Mutations in a minibinder against an Acinetobacter DUF1871 family protein

The target was a DUF1871 family protein from Acinetobacter, or possibly one domain of it.

Target sequence: MSEEQKSDLFIQQIQNVLLHDWDPINIRKDASMQDEYDAYIADILDILENEQATAAEIADCLQAIEHDYMGLAKNPARAEEAAGKIWQYFEEFLA

Starting binder sequence: QRWASLSAAERAARYEQLREIRLRVLEEIFRRRRGVSGSPEERAARLRPRARRRLLRRQGILPAQ

Co-folded model of the target and the binder:
């Protein structure tokens, strides 16, 4: 797989996790809103651009978005599950 | 197979890839929002108006419709 193909796959994997495993406002079934969380992909990638990055930092980021931007109560279990999946895809990207 | 298993050169290449991916994602977001009008407050909200309305309905601020 080329570097560009790996990058495209990783972006899509993160988007899919945000839509199907995290999705705090329940937009996953609305075809017109599938790119709504795409700005948060950039936030996650910014976290990962650091050797000290952890899955917990991703989970904290998702919870901060839930609470600070959306005004929702934090959901640690949902955020941690999504972050764990993103972390596994990140490890595949590093391979 | 994490950062510790990569050479310094391999880690530098991965950082560059991540940076390039992030920039590409940001460019795409900017492109899709190019024609979106709005006050500075609306642009700073990160959610587009349709998603914000759904959020407000879930919080009970707007009526369900």
């Amino acid at each position: 797989m080329s570097e560009e193909q790996k990058s495209d796959l990783f972006i899509q994997q993160i988007q899919n996790v945000l839509l199907h495993d995290w999705d705090p406002i329940n937009i996953r079934k609305d075809a017109s809103m599938q790119d709504e969380y795409d700005a948060y992909i950039a936030d996650i990638l910014d976290i990962l651009e650091n050797e000290q990055a952890t899955a917990a930092e991703i989970a904290d980021c998702l919870q901060a978005i839930e609470h600070d931007y959306m005004g929702l109560a934090k959901n640690p279990a949902r955020a941690e599950e999504a972050a764990g999946k993103i972390w596994q895809y990140f490890e595949e990207f590093l391979a | 197979q994490r950062w510790a298993s990569l050479s310094a050169a391999e880690r530098a290449a991965r950082y560059e890839q991540l940076r390039e991916i992030r920039l590409r994602v940001l460019e795409e977001i900017f492109r899709r929002r190019r024609g979106v009008s709005g006050s500075p407050e609306e642009r700073a909200a990160r959610l587009r108006p349709r998603a914000r309305r759904r959020l407000l309905r879930r919080q009970g601020i707007l009526p369900a419709q």

All structures and effects on binding described here came from computed models of the complex, and none was measured.

The first variant, R14F, was a poorer predicted binder than the starting design, which served as the template. In the binder's first helix, Arg14 had rested against target Leu94 and hydrogen-bonded to the backbone of Leu94 and Ala95. Phenylalanine removes a positive charge near target Lys6 but cannot form those bonds, which may have mattered more. The variant had no reliable placement on the target.

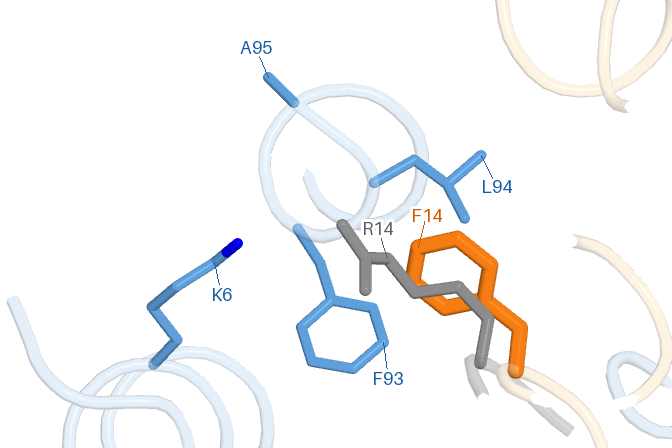
R14F with target Lys6, Phe93, Leu94 and Ala95, showing the old side chain in gray, the new one in orange and target residues in blue. In every panel, a dashed line is a polar contact in that particular model; the text counts only contacts that most of the models share.

Q59A, in the third helix, reduced predicted binding. The glutamine had touched target Leu72 and hydrogen-bonded to the backbone of Gly71. A methyl side chain cannot supply that bond, although the new complex was too uncertain to confirm this as the cause.

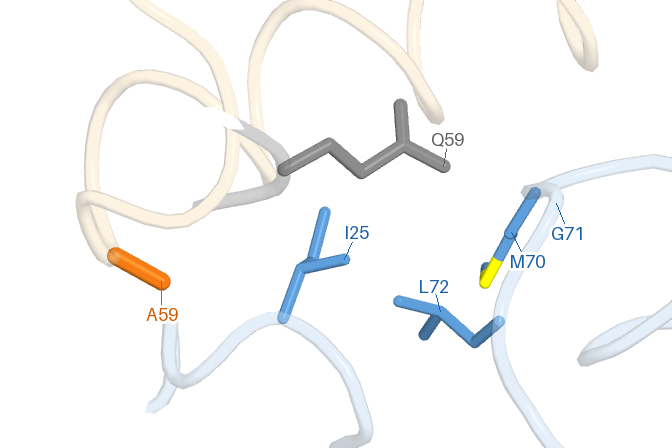
Q59A laid onto the template's pose, with target Ile25, Met70, Gly71 and Leu72.

Together, I21V in the first helix and L47M in the second scored below the template. Ile21 had sat among target Ser7, Ile11, Leu45 and Phe93, and binder Leu47 against target Glu36 and Met70. Valine might underfill the largely hydrophobic site, but no dependable pose emerged and either mutation could have been responsible.

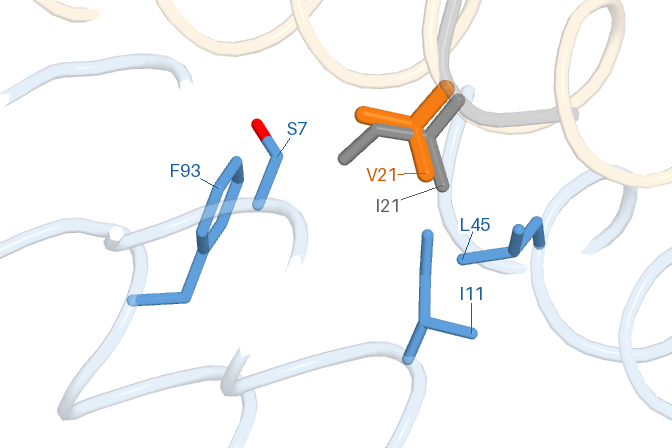
I21V among target Ser7, Ile11, Leu45 and Phe93.

With I29K, the modelled interface deteriorated sharply. Ile29, in the first helix, had lain against target Asp38 and Ala39. Lysine might seem suited to an acidic neighbour, but it gives up isoleucine's compact nonpolar surface, and the binder could no longer be placed with confidence.

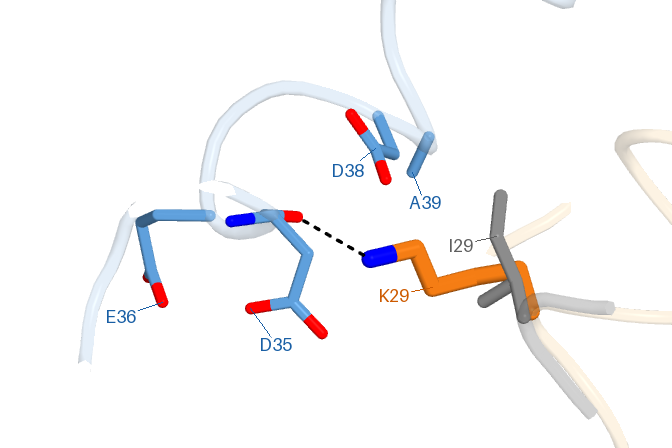
I29K beside target Asp35, Glu36, Asp38 and Ala39.

R24H came out far behind in the prediction. Arg24 had reached from the first helix to form a salt bridge with target Asp8. Histidine is shorter and mostly uncharged, so loss of that pairing is a plausible cause, though the variant's own contacts were unresolved.

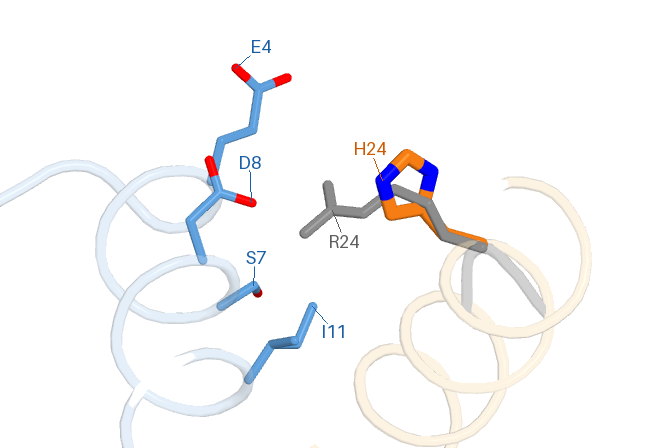
R24H near target Glu4, Ser7, Asp8 and Ile11.

Combining R19H with R46P gave a poorer predicted binder. Arg19 in the first helix had leaned on target Glu49, while Arg46 in the second only grazed target Glu36. Proline can disrupt a helix even where the side chain contributes little, but this paired change, with its uncertain pose, did not isolate that effect.

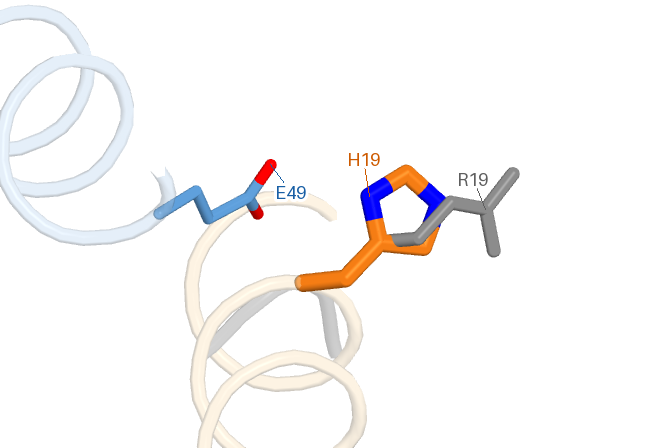
R19H next to target Glu49.

L6F with R19A also reduced predicted binding. Leu6, in the binder's opening loop, had made only glancing contact with target Leu94. A bulky ring there may have fitted badly, or alanine may have lost the contact with target Glu49; the model was too unsettled to tell.

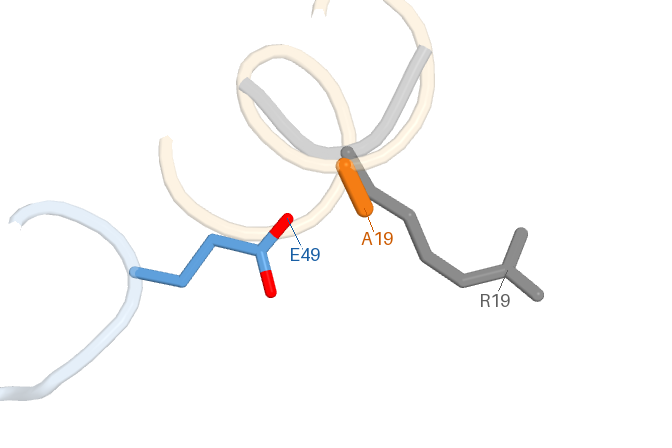
R19A next to target Glu49.

The variant carrying L18K and R50Y scored far below the template. Leu18, in the first helix, had nestled against target Leu48, Phe90 and Phe93. Arg50, in the third, had a salt bridge to target Asp30, a hydrogen bond to Ser32 and contact with Met33. Burying lysine among hydrophobic groups is usually costly, but tyrosine also forfeits the salt bridge, and no trustworthy pose distinguished the two explanations.

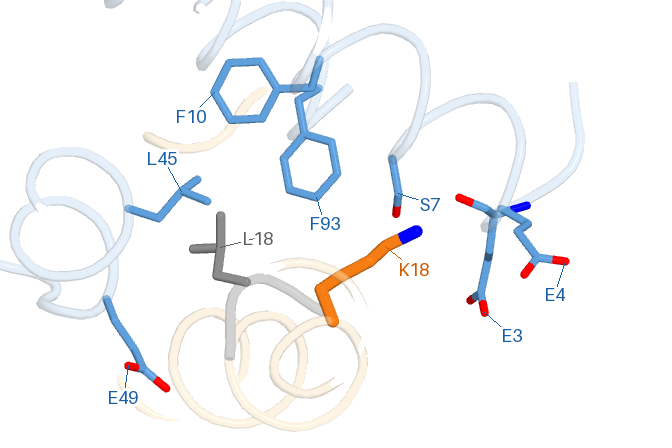
L18K laid onto the template's pose, with target residues including Phe10, Leu45, Glu49 and Phe93.

I29E came out behind in the prediction. Glutamate could be repelled by target Asp38, yet the oppositely charged lysine had fared worse still. Neither variant gave a reliable complex, and the simplest inference covering both is that isoleucine's nonpolar fit against target Asp38 and Ala39 mattered more than charge pairing.

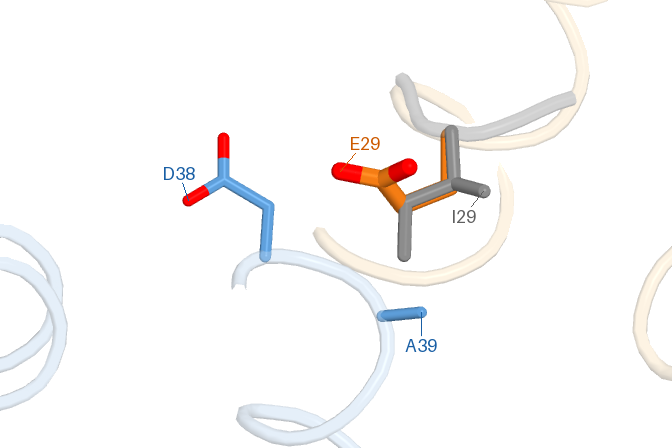
I29E beside target Asp38 and Ala39.

R2P and I21M together improved predicted binding, and this variant became the template. In the opening loop, Arg2 had touched target Glu91, whereas Pro2 also met Trp87, Phe90 and Leu94. Met21 kept isoleucine's partners and additionally reached target Phe10. Both changes extended hydrophobic contact, so neither can take sole credit. The binder also shifted: its Arg14 met target Phe93 and its Arg53 met target Met70, while its Tyr15 left target Asn50 and its Leu47 left target Glu36 and Met70.

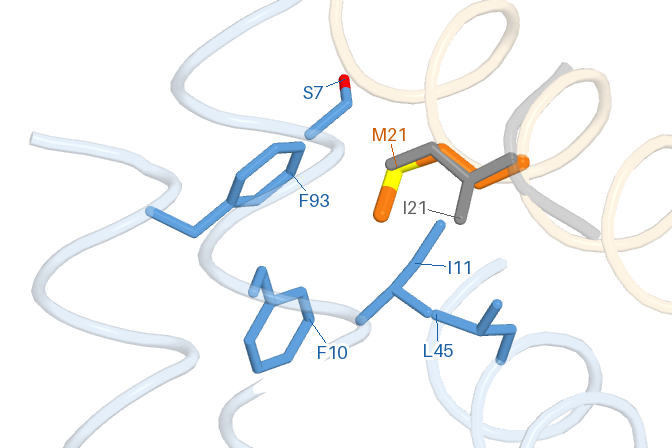
I21M among target Ser7, Phe10, Ile11, Leu45 and Phe93.

R48L left predicted binding essentially unchanged and was not kept. In the new template, Arg48, in the loop before the third helix, had touched target Ala39 and formed a salt bridge with Asp43. Leucine found no lasting partner. The pose moved, bringing binder Arg50 to target Ser32 and Glu36 and taking binder Arg53 off target Met70, so gains may have offset losses.

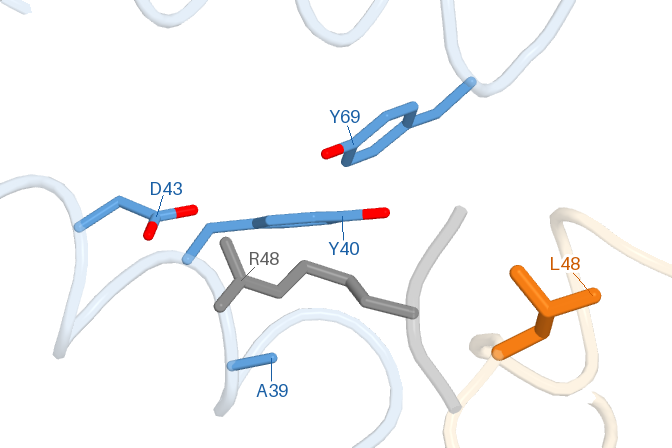
R48L with target Ala39, Tyr40, Asp43 and Tyr69.

Q1S came out far ahead in the prediction and was carried into the template. The N-terminal glutamine had only brushed target Glu51, and serine made no consistent contact. Elsewhere, binder Arg53 lost its contact with target Met70. These differences do not explain so large a gain.

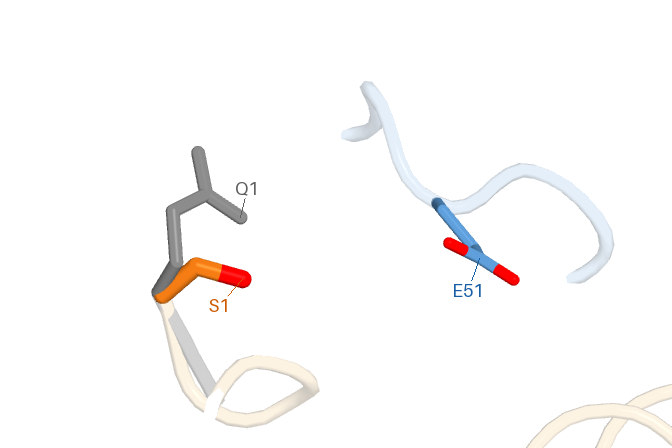
Q1S with target Glu51.

The modelled interface deteriorated greatly with M21Q and R50T. Gln21 still touched target Ser7 and Ile11 but lost Phe10, Leu45 and Phe93. Position 50 exchanged a salt bridge to target Glu36 for contact with Met33. Binder Leu18 and Val25 also lost target Phe90 and Ile11, respectively, and new contacts from binder Arg19, Ala45 and Arg48 did not compensate. A polar amide probably suited the hydrophobic site poorly, though R50T may have contributed.

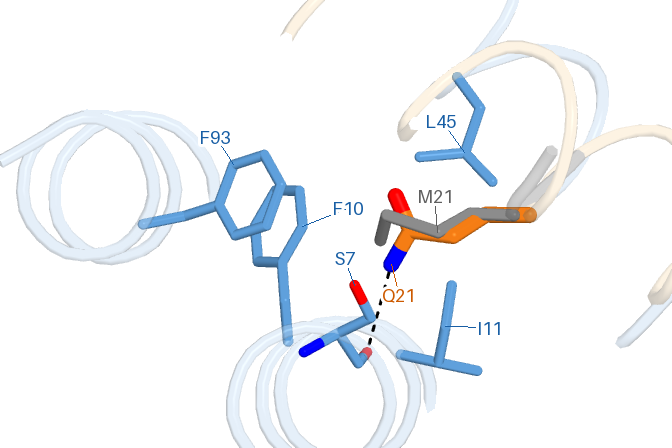
M21Q with target Ser7, Phe10, Ile11, Leu45 and Phe93.

A13R with R19H, both in the first helix, produced a better predicted binder, which became the template. Ala13 had no stable partner, whereas Arg13 lay against target Glu3 and formed a salt bridge with it. His19 touched target Glu49 as arginine had, and binder Gln17 lost a hydrogen bond to target Ser7. The added charge pair is a plausible source of the gain, but A13R was not tested alone.

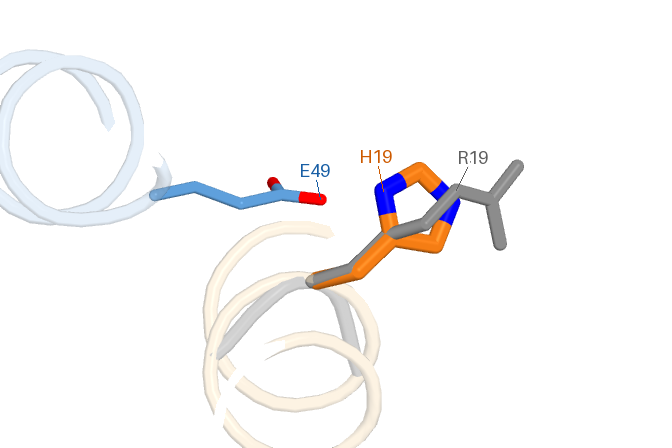
R19H alongside target Glu49.

W3L strongly reduced predicted binding. From the opening loop, Trp3 had spanned target Glu51, Phe90 and Leu94, while leucine reached only Leu94. Hydrophobic character alone was apparently insufficient, and the breadth of the indole ring seemed necessary to cover this patch.

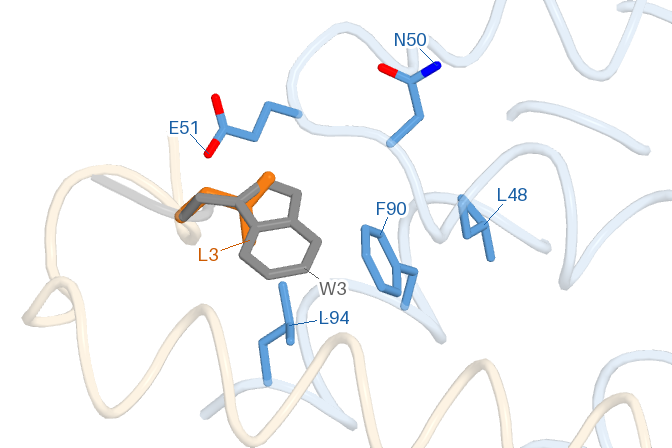
W3L with target Leu48, Asn50, Glu51, Phe90 and Leu94.

V36A plus R50Y scored about level with the template, which was retained. Loop position 36 had no persistent target contact with either side chain. Arg50 by now only skimmed target Tyr69, and tyrosine similarly skimmed Met70, while binder Arg14 came near the like-charged target Lys6. This tolerance casts suspicion on L18K in the earlier pair, although Arg50 had been more engaged in that pose.

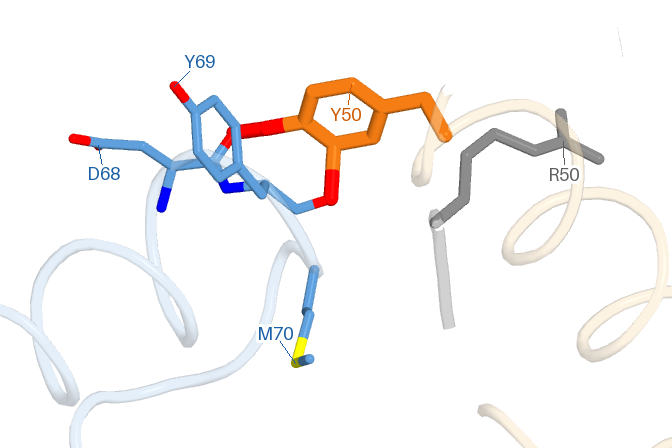
R50Y near target Asp68, Tyr69 and Met70, with the template laid onto the variant's pose.

Predicted binding was about the same with H19R and L55N, and neither was adopted. The restored Arg19 added a salt bridge to target Glu49 without evident benefit. Leu55, in the third helix, had touched target Ile25, Met70 and Leu72 in the starting design but had since disengaged, which probably explains why an equally unengaged asparagine was tolerated.

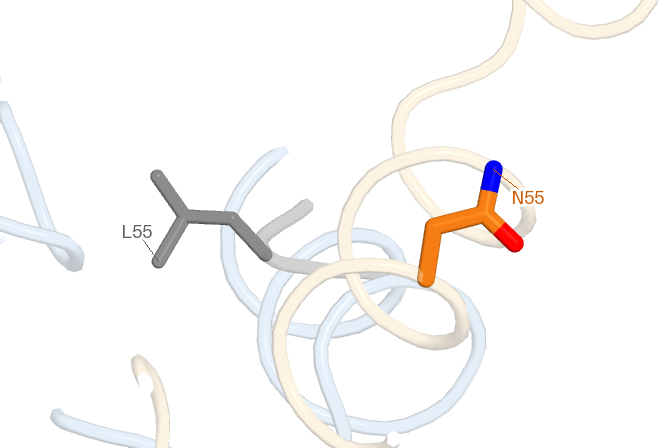
L55N with the template laid onto the variant's pose and no target residue close enough to draw.

R22M and R33D, both in the first helix, made no appreciable difference to the prediction, so the template stood. Met22 lay against target Ala42, Leu45 and Asp46 just as arginine had, suggesting that a long side chain mattered there more than charge. Asp33 lost the salt bridge to target Asp35. Elsewhere, binder His19 gained a hydrogen bond to target Glu49 and binder Arg14 approached target Lys6, so small effects may have cancelled.

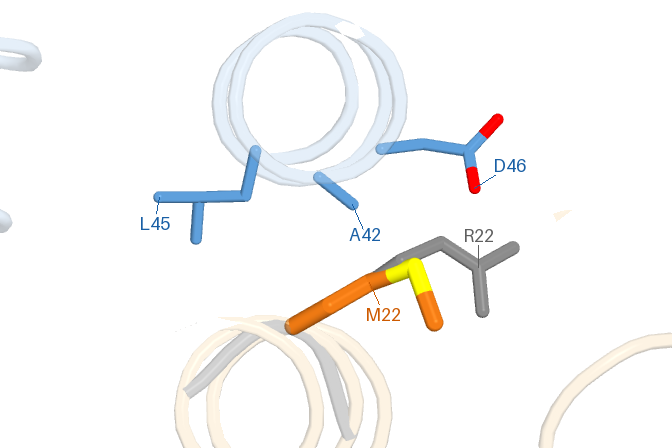
R22M against target Ala42, Leu45 and Asp46.

Pairing H19R with R52E came out roughly even in the prediction and was not carried forward. Arg19 kept the contact with target Glu49, and Glu52 in the third helix touched target Tyr69, where the original arginine had no steady partner. The added contact brought no apparent advantage.

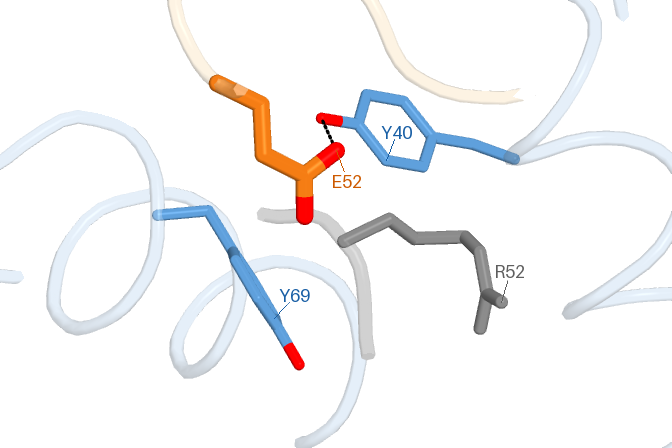
R52E near target Tyr40 and Tyr69, with the template laid onto the variant's pose.

The best design overall carried Q1S, R2P, A13R, R19H and I21M. It was a far better predicted binder than the starting design, and its interface was modelled with confidence.

Final binder sequence: SPWASLSAAERARRYEQLHEMRLRVLEEIFRRRRGVSGSPEERAARLRPRARRRLLRRQGILPAQ

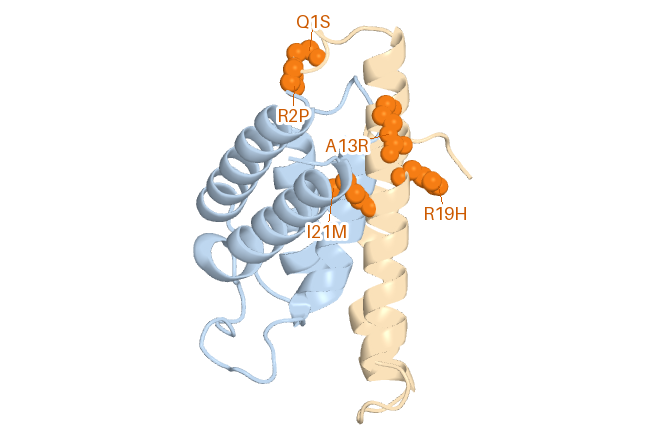
The final complex, with the target in pale blue, the binder in pale orange and side chains that differ from the start as orange spheres.

The predictions favored a binder that held this target through its opening loop and first helix. At the centre, they favored hydrophobic side chains: Leu18 against target Leu48, Phe90 and Phe93, and Met21 reaching target Phe10, Ile11, Leu45 and Phe93. Binder Val25, Leu26 and Ile29 continued that nonpolar face. In the loop, the preference was for a broad aromatic Trp3 over target Phe90 and Leu94, accompanied by Pro2, whose benefit was not separated from that of Met21. Serine was strongly preferred to glutamine at binder position 1, for reasons the contacts did not reveal.

Around this core, the favored design used Arg24 to pair with target Asp8, Arg13 to pair with target Glu3, and Arg14 to hydrogen-bond to the backbone of target Leu94. Later templates accepted histidine or arginine at binder position 19 and tolerated the changes tried at 22, 33, 36, 48, 52 and 55, without gaining from them. The predictions argued against shrinking Trp3, replacing Arg14 or Arg24 with uncharged rings, or placing either charge at position 29. On the less direct evidence of paired mutations, they also discouraged a charge at position 18, a small or polar side chain at 21, and proline at 46 in the second helix.